The starting design is a 71-residue minibinder that lays two helices against a LexA family protein from Vagococcus, or possibly one domain of it.

Target: MNKANSEPTDKMVNVLEVISNFIDDEGYPPSIRDLCDLCFLKSTSAVHQYLDRLESRELIIRIPKVSRGLTITEKGKDILKQKNLASAENTN

Starting design: MSLEELEEEIRHRALRRMEPIIREILDEIVRELMPGLSEEERERIVQSYAIKLQYSVKRAFRRAERARRAA

Predicted starting complex, target first:
């Protein structure tokens, strides 16, 4: 069975966390360029692949053709909440 | 170029320069402290720390930029 559809990879969760932190800090979502700078992704194509994976898991919602058109779903927030509970004291 | 645009460019270029440095340092440290890991396990650990550090660099620039504008 393909577990990729049931659980996101560690890298997917790290990217999701960057998106969440960026929105909290800046008040708007990151651009594709921002994600290249912050997630160790060497191309816009790689960024789009990760956003596709997050969207397919319903962790984000995207607005087509809008450079900053993404939001984190409640499911995505739940994933990050579980990560933070596992870390307990991580408050960056 | 405005001062804000210049600050953005400085941040962007610093982040691009920091990427390989952060990865190289963490890869070296993890290899030394955790030599029994598979390559896949090592890569996952290094990447997780690398992303956190890179984001912390971005936060540091943003805090300094905001502090300057508030003054």
């Amino acid at each position: 069975m393909n577990k990729a559809n049931s659980e996101p990879t560690d890298k997917m969760v790290n990217v999701l966390e960057v998106i969440s932190n960026f929105i909290d800090d800046e008040g708007y979502p990151p651009s594709i360029r921002d994600l290249c700078d912050l997630c160790f992704l060497k191309s816009t194509s790689a960024v789009h692949q990760y956003l596709d994976r997050l969207e397919s898991r319903e962790l984000i919602i995207r607005i087509p053709k809008v450079s900053r058109g993404l939001t984190i779903t409640e499911k995505g927030k739940d994933i990050l909440k579980q990560k933070n509970l596992a870390s307990a004291e991580n408050t960056n | 170029m405005s001062l804000e645009e210049l600050e953005e460019e400085i941040r962007h270029r610093a982040l691009r320069r920091m990427e390989p440095i952060i990865r190289e340092i963490l890869d070296e440290i993890v290899r030394e402290l955790m030599p029994g890991l598979s390559e896949e396990e090592r890569e996952r650990i290094v990447q997780s720390y690398a992303i956190k550090l890179q984001y912390s660099v971005k936060r540091a620039f943003r805090r300094a930029e905001r502090a300057r504008r508030a003054a």

The binder's first helix lies along target Arg33, Asp37, Leu38 and the loop residue Phe40. Its second runs from target Asp10 and Lys11, past Val18 and Phe22, to the acidic Asp25 and Glu26. All structures and outcomes here are computed, and no binding has been measured. Each mutant is compared with the baseline, the best design so far.

## Mutant 1

Q: What do His12Tyr and Leu15Trp in the first helix do together with Gln47Ile in the second?

A: Predicted affinity decreases sharply, and no reliable pose emerges. In the baseline, binder His12 hydrogen-bonds to target Asp37, Leu15 rests on target Asp37 and Leu38, and Gln47 hydrogen-bonds to target Lys11. Isoleucine cannot keep that last bond, and the larger rings may crowd the interface, but the effects cannot be separated.

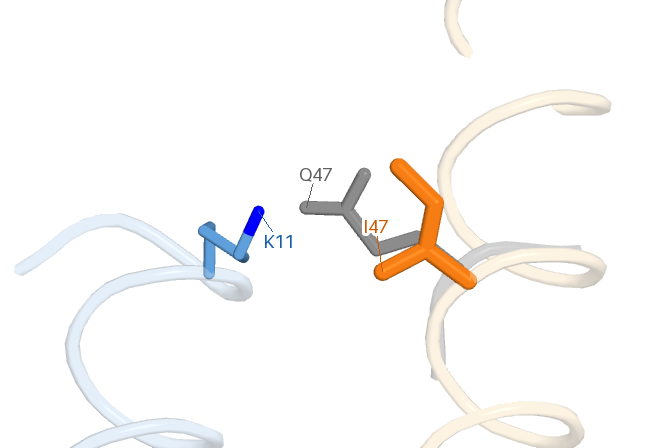
Gln47Ile overlaid on the baseline pose near target Lys11, with the old side chain gray, the new one orange and target residues blue. Only one of the repeated predictions is pictured each time, with dashes for its possible hydrogen bonds; the text counts only contacts that most of the models share.

## Mutant 2

Q: How does the binder respond to Ile22Lys, Gln47Asn and Ser48Gln?

A: It scores far below the baseline, with its placement uncertain. Binder Ile22 lies against target Phe40, where a charge may be unwelcome, and asparagine at 47 may be too short to reach target Lys11. Binder Ser48 only grazes target Asn14.

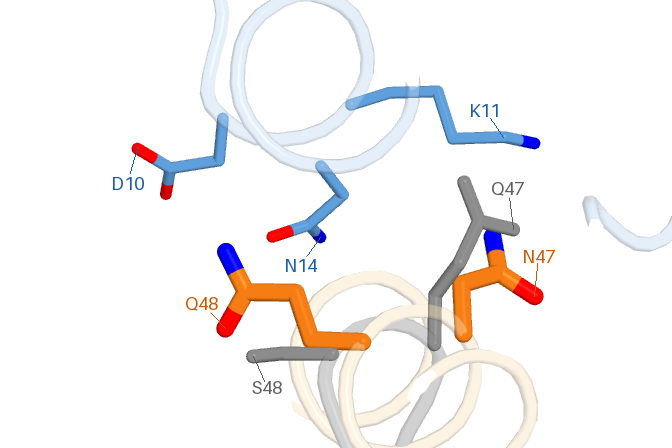
Gln47Asn and Ser48Gln overlaid on the baseline pose near target Asp10, Lys11 and Asn14.

## Mutant 3

Q: What follows from Ala50Asp alone, in the second helix?

A: A large predicted loss, with no trustworthy pose. Binder Ala50 sits against target Phe40. Aspartate probably puts a larger, charged group against the ring, where shedding its water would be costly.

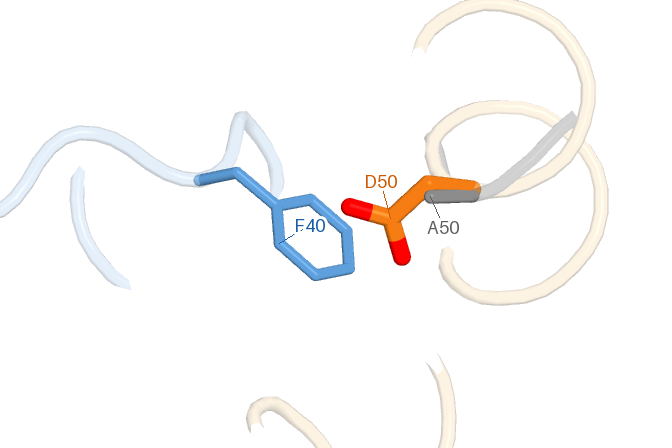
Ala50Asp overlaid on the baseline pose beside target Phe40.

## Mutant 4

Q: What happens with Ala14Gly and Arg23Lys in the first helix?

A: Predicted affinity increases, and both mutations enter the baseline. Binder position 14 makes no lasting target contact either way. Lys23 settles against target Phe40, a contact Arg23 lacked. Its hydrocarbon stem may help cover the ring, though neither mutation is tested alone.

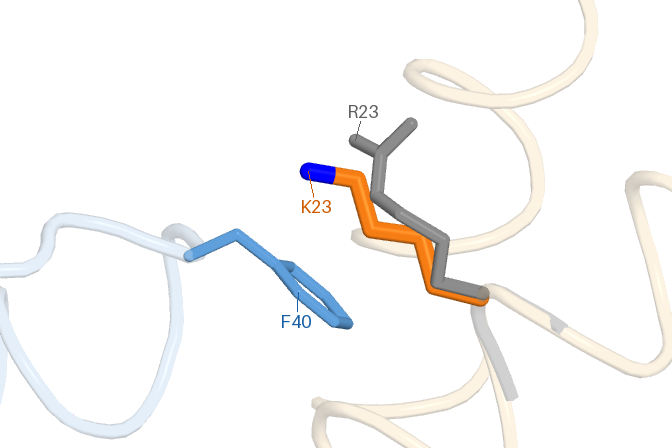
Arg23Lys beside target Phe40.

## Mutant 5

Q: How do Ile51Trp and Arg62His fare in the second helix?

A: The mutant is far inferior by the score and cannot be placed reliably. Binder Ile51 nestles among target Lys11, Asn14, Cys39 and Phe40, a site tryptophan may overfill. Histidine, short and mostly neutral, is also a poor substitute for Arg62 in its salt bridge with target Glu26.

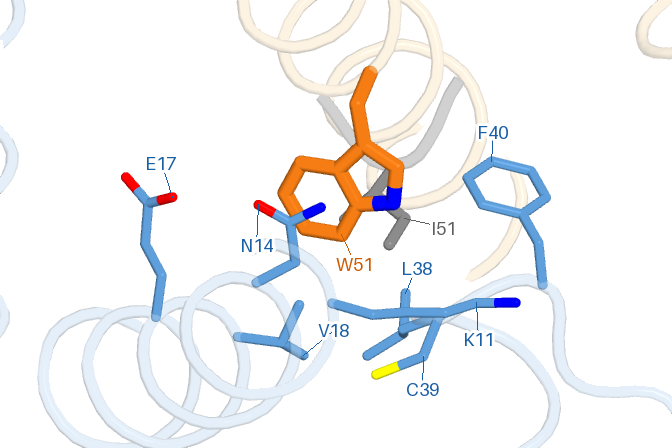
Ile51Trp amid target Lys11, Asn14, Val18, Leu38, Cys39 and Phe40.

## Mutant 6

Q: What is the effect of Glu19Gln, Ile22Val and Gln54Phe?

A: The modelled interaction gets much weaker. Binder Gln19 gains hydrogen bonds to the backbone of target Cys36 and Asp37, while Val22, like Ile22, only brushes target Phe40. Binder Phe54 still meets Phe40 but loses glutamine's contact with target Leu38 and its bond to the Asp37 backbone. The binder also loses Leu15's contact with Leu38 and Arg66's salt bridge with target Glu26. A rigid ring at 54 is a plausible but unproven cause.

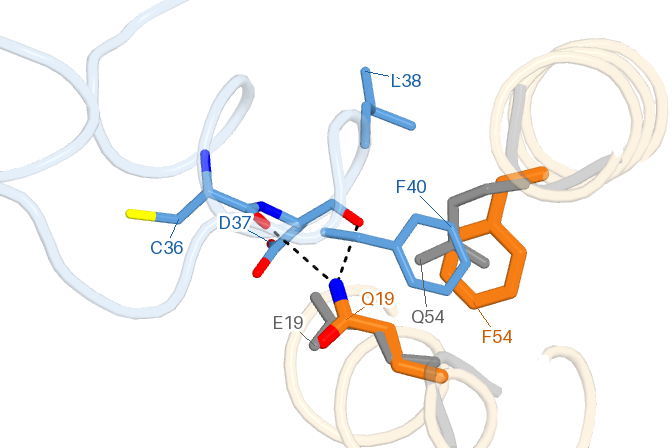
Glu19Gln and Gln54Phe near target Cys36, Asp37, Leu38 and Phe40.

## Mutant 7

Q: Where do Ser48His, Gln54Leu and Arg62Tyr leave the design?

A: It scores far below the baseline and has no dependable pose. Leucine cannot make binder Gln54's hydrogen bond, tyrosine cannot make Arg62's salt bridge, and histidine adds bulk near target Asn14. Any of these could contribute.

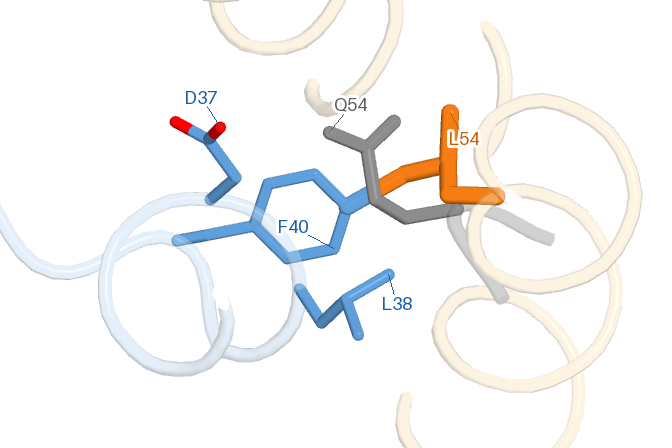
Gln54Leu near target Asp37, Leu38 and Phe40.

## Mutant 8

Q: What if Arg62Tyr comes with His12Asn and Gln47Glu?

A: Predicted affinity decreases steeply, leaving the pose unresolved. Binder His12's hydrogen bonds to target Arg33 and Asp37 are at stake, as is Gln47's to target Lys11. Arg62 has now been replaced in several poor mutants, suggesting that its charge matters near target Glu26, although other mutations always accompany the change.

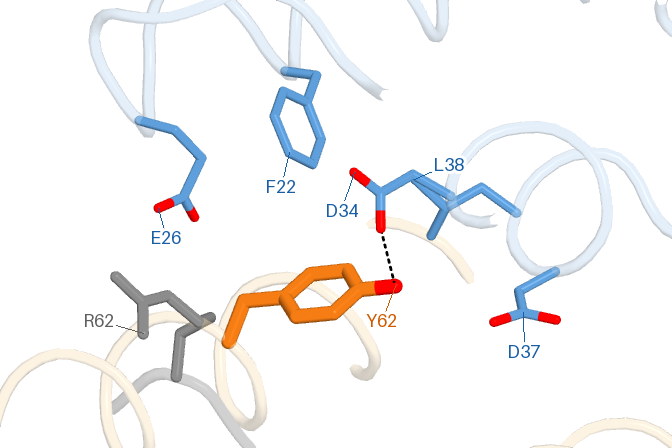
Arg62Tyr shown with target Phe22, Glu26, Asp34, Asp37 and Leu38.

## Mutant 9

Q: What comes of Leu26Val in the first helix with Gln54Met and Lys58His in the second?

A: A predicted gain, so all three carry forward. Binder Met54 gives up the backbone hydrogen bond but stays against target Leu38 and Phe40, which may suit its flexible, nonpolar chain. Binder His58 remains on target Phe22 and Leu38 without lysine's salt bridge to Glu26. Position 26 of the binder has no stable target contact. Those lost polar links appear dispensable here, but no single mutation can be credited.

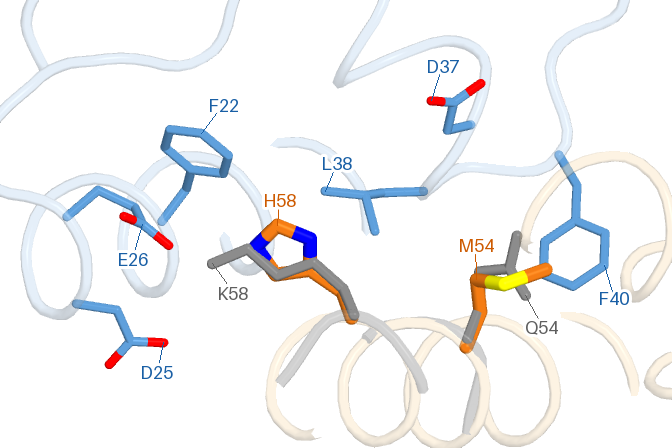
Lys58His and Gln54Met near target Phe22, Glu26, Asp37, Leu38 and Phe40.

## Mutant 10

Q: What does Tyr55Asn do by itself in the second helix?

A: The modelled interaction becomes far weaker. Binder Tyr55 lies across target Val18, Asn21, Phe22 and Leu38, hydrogen-bonding to Asp25 and the backbone of Asn21 and Phe22. Asparagine retains only the Val18 and Leu38 contacts. The site seems to need both the ring's surface and the hydroxyl's reach.

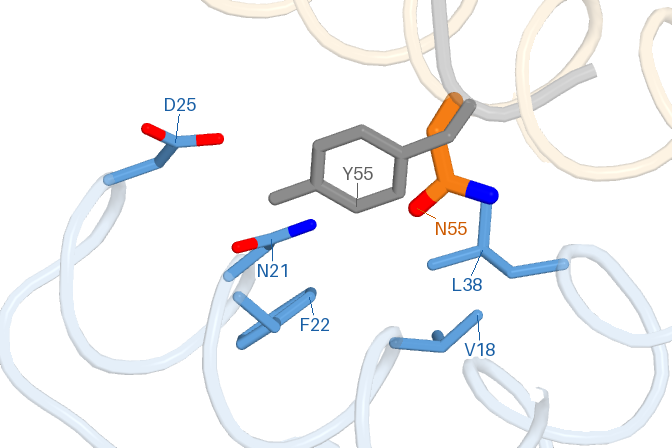
Tyr55Asn among target Val18, Asn21, Phe22, Asp25 and Leu38.

## Mutant 11

Q: How does the combination of Leu15Trp, Glu19Lys and Met54Arg compare?

A: It is much inferior by the score. Binder Lys19 and Arg54 each form a salt bridge with target Asp37, but Trp15 loses leucine's contact with that residue. Binder Glu9 and His12 also let go of target Arg33. Added salt bridges may not compensate for disturbing the first helix.

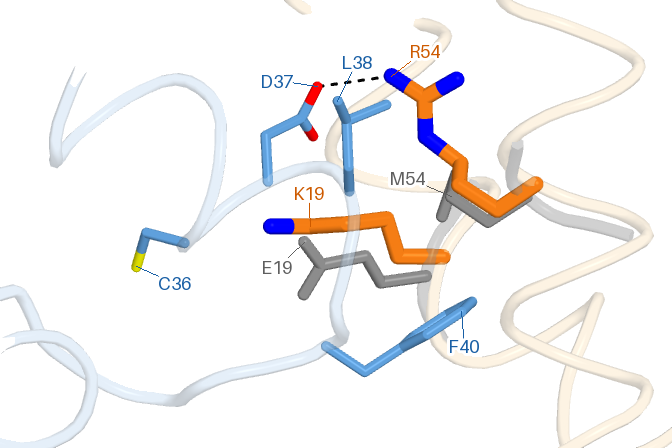
Met54Arg and Glu19Lys near target Cys36, Asp37, Leu38 and Phe40.

## Mutant 12

Q: What does Arg16Ile change in the first helix?

A: Predicted affinity decreases. In the baseline, binder Arg16 lies on target Asp37 and hydrogen-bonds to the backbone of target Cys36 and Leu41. Isoleucine hardly reaches Asp37 and has no side-chain donor, so a long, polar residue probably fits better.

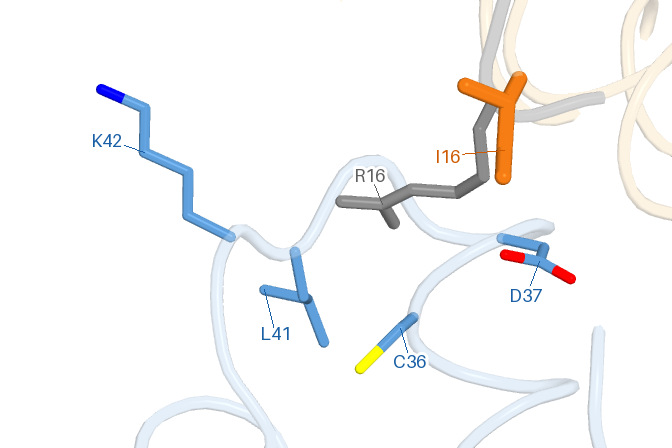
Arg16Ile near target Cys36, Asp37, Leu41 and Lys42.

## Mutant 13

Q: What results from Leu15Ile, Ala50Leu and Arg59Trp?

A: A large predicted loss, without a credible pose. Tryptophan cannot keep binder Arg59's salt bridge with target Asp25, and isoleucine reshapes the contact with target Asp37. Leucine at 50 may crowd target Phe40; with Ala50Asp, this hints that size matters there as well as charge.

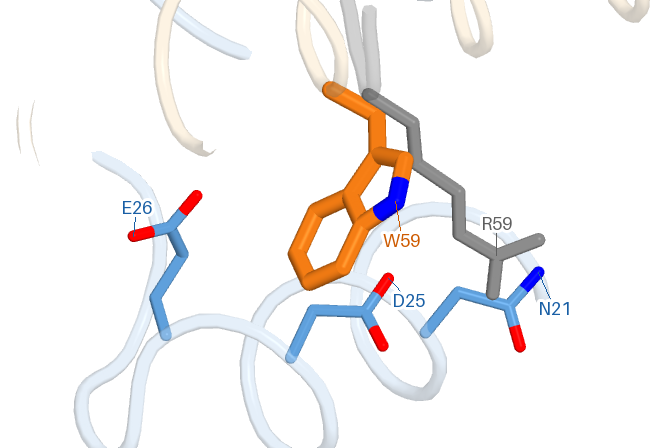
Arg59Trp near target Asn21, Asp25 and Glu26.

## Mutant 14

Q: How do Ile51Pro and Tyr55Leu affect the design?

A: The mutant scores well below the baseline. Binder Pro51 keeps only the contact with target Phe40 and may distort the helix. Binder Leu55 touches target Asn21 and Leu38 but loses Val18, Phe22 and tyrosine's hydrogen bonds. Both sites appear underfilled.

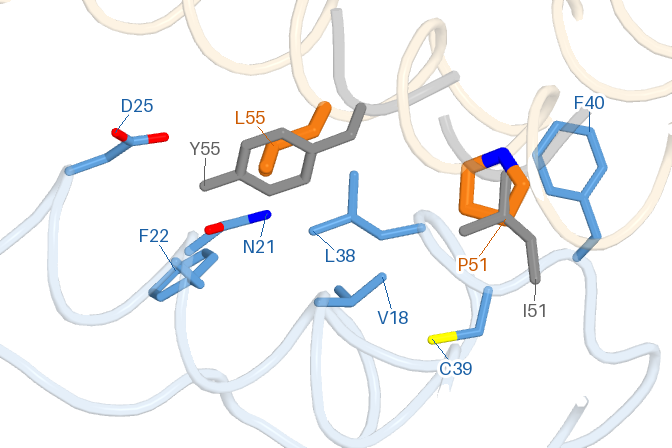
Tyr55Leu and Ile51Pro near target Val18, Asn21, Phe22, Asp25, Leu38, Cys39 and Phe40.

## Mutant 15

Q: What happens with Ile51Ala alone?

A: The modelled interaction gets much weaker. Binder Ala51 scarcely touches target Phe40 and loses Lys11, Asn14 and Cys39. Nearby, binder Gln47 no longer rests against target Lys11, nor Met54 against Leu38. Since alanine suits helices, missing nonpolar bulk is the likely explanation.

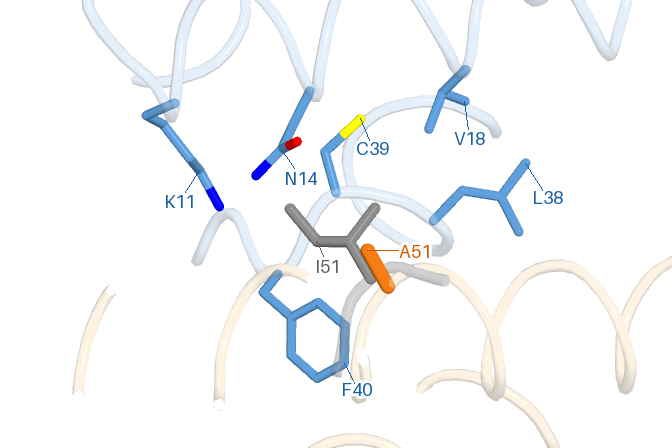
Ile51Ala amid target Lys11, Asn14, Val18, Leu38, Cys39 and Phe40.

## Mutant 16

Q: What does Glu19Gln do on its own?

A: The mutant is superior by the score and becomes the baseline. Binder Gln19 stays on target Phe40 and adds hydrogen bonds to the backbone of target Cys36 and Asp37. Its amide can donate to backbone carbonyls, which glutamate cannot, and removing a negative charge near Asp37 may also help. The predicted gain comes despite binder His12 losing its bond to target Arg33. Mutant 6 therefore probably suffered from its other mutations, although its baseline differed.

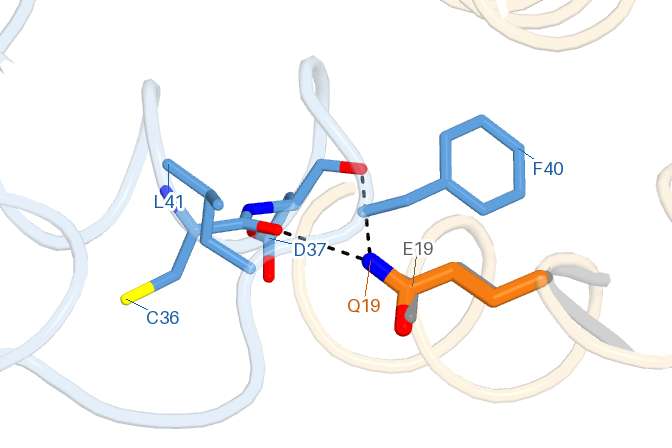
Glu19Gln near target Cys36, Asp37, Phe40 and Leu41.

## Mutant 17

Q: What is the effect of Ser48Gln with Ile51Phe?

A: Predicted affinity is essentially unchanged, and the baseline stands. Binder Phe51 keeps isoleucine's contacts and also reaches target Val15 and Val18, while Gln48 only skims target Asn14. Binder Gln47, Lys52 and His58 lose polar links to target Lys11, Glu17 and Glu26, respectively, perhaps offsetting the extra packing.

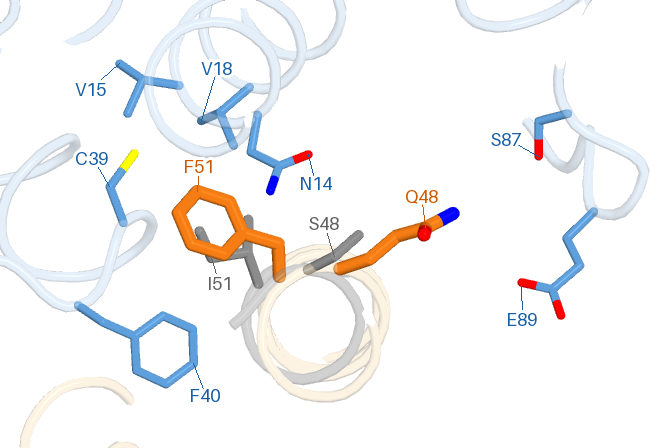
Ile51Phe and Ser48Gln near target Asn14, Val15, Val18, Cys39 and Phe40.

## What the target wants

The best design overall is mutant 16, which carries Ala14Gly, Glu19Gln, Arg23Lys, Leu26Val, Gln54Met and Lys58His. It scores far above the start and has a confidently modelled interface.

Final design: MSLEELEEEIRHRGLRRMQPIIKEIVDEIVRELMPGLSEEERERIVQSYAIKLMYSVHRAFRRAERARRAA

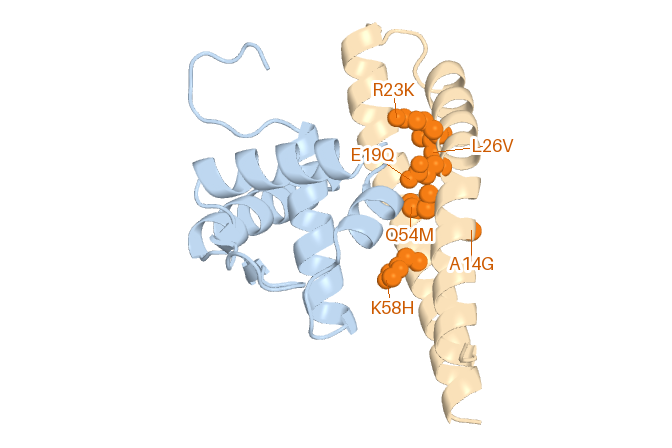
The final complex, with the target pale blue, the binder pale orange and side chains that differ from the start as orange spheres.

The predictions favor a close-fitting core on the second helix: a substantial nonpolar residue at binder position 51 (isoleucine, with phenylalanine apparently tolerated), tyrosine at 55, and alanine at 50 against target Phe40. On the first helix, they favor Arg16 and Gln19, which can donate hydrogen bonds around target Cys36 and Asp37.

Support is less direct for binder Lys23 and Met54 around target Phe40, His58 on target Phe22, Gln47 beside target Lys11, and Arg59 and Arg62 facing target Asp25 and Glu26, because these positions only change alongside others.

The predictions argue against shrinking binder positions 51 or 55, placing aspartate at 50, or making 16 short and nonpolar. More tentatively, they discourage tryptophan at 15 or 51 and adding salt bridges at the expense of existing fit.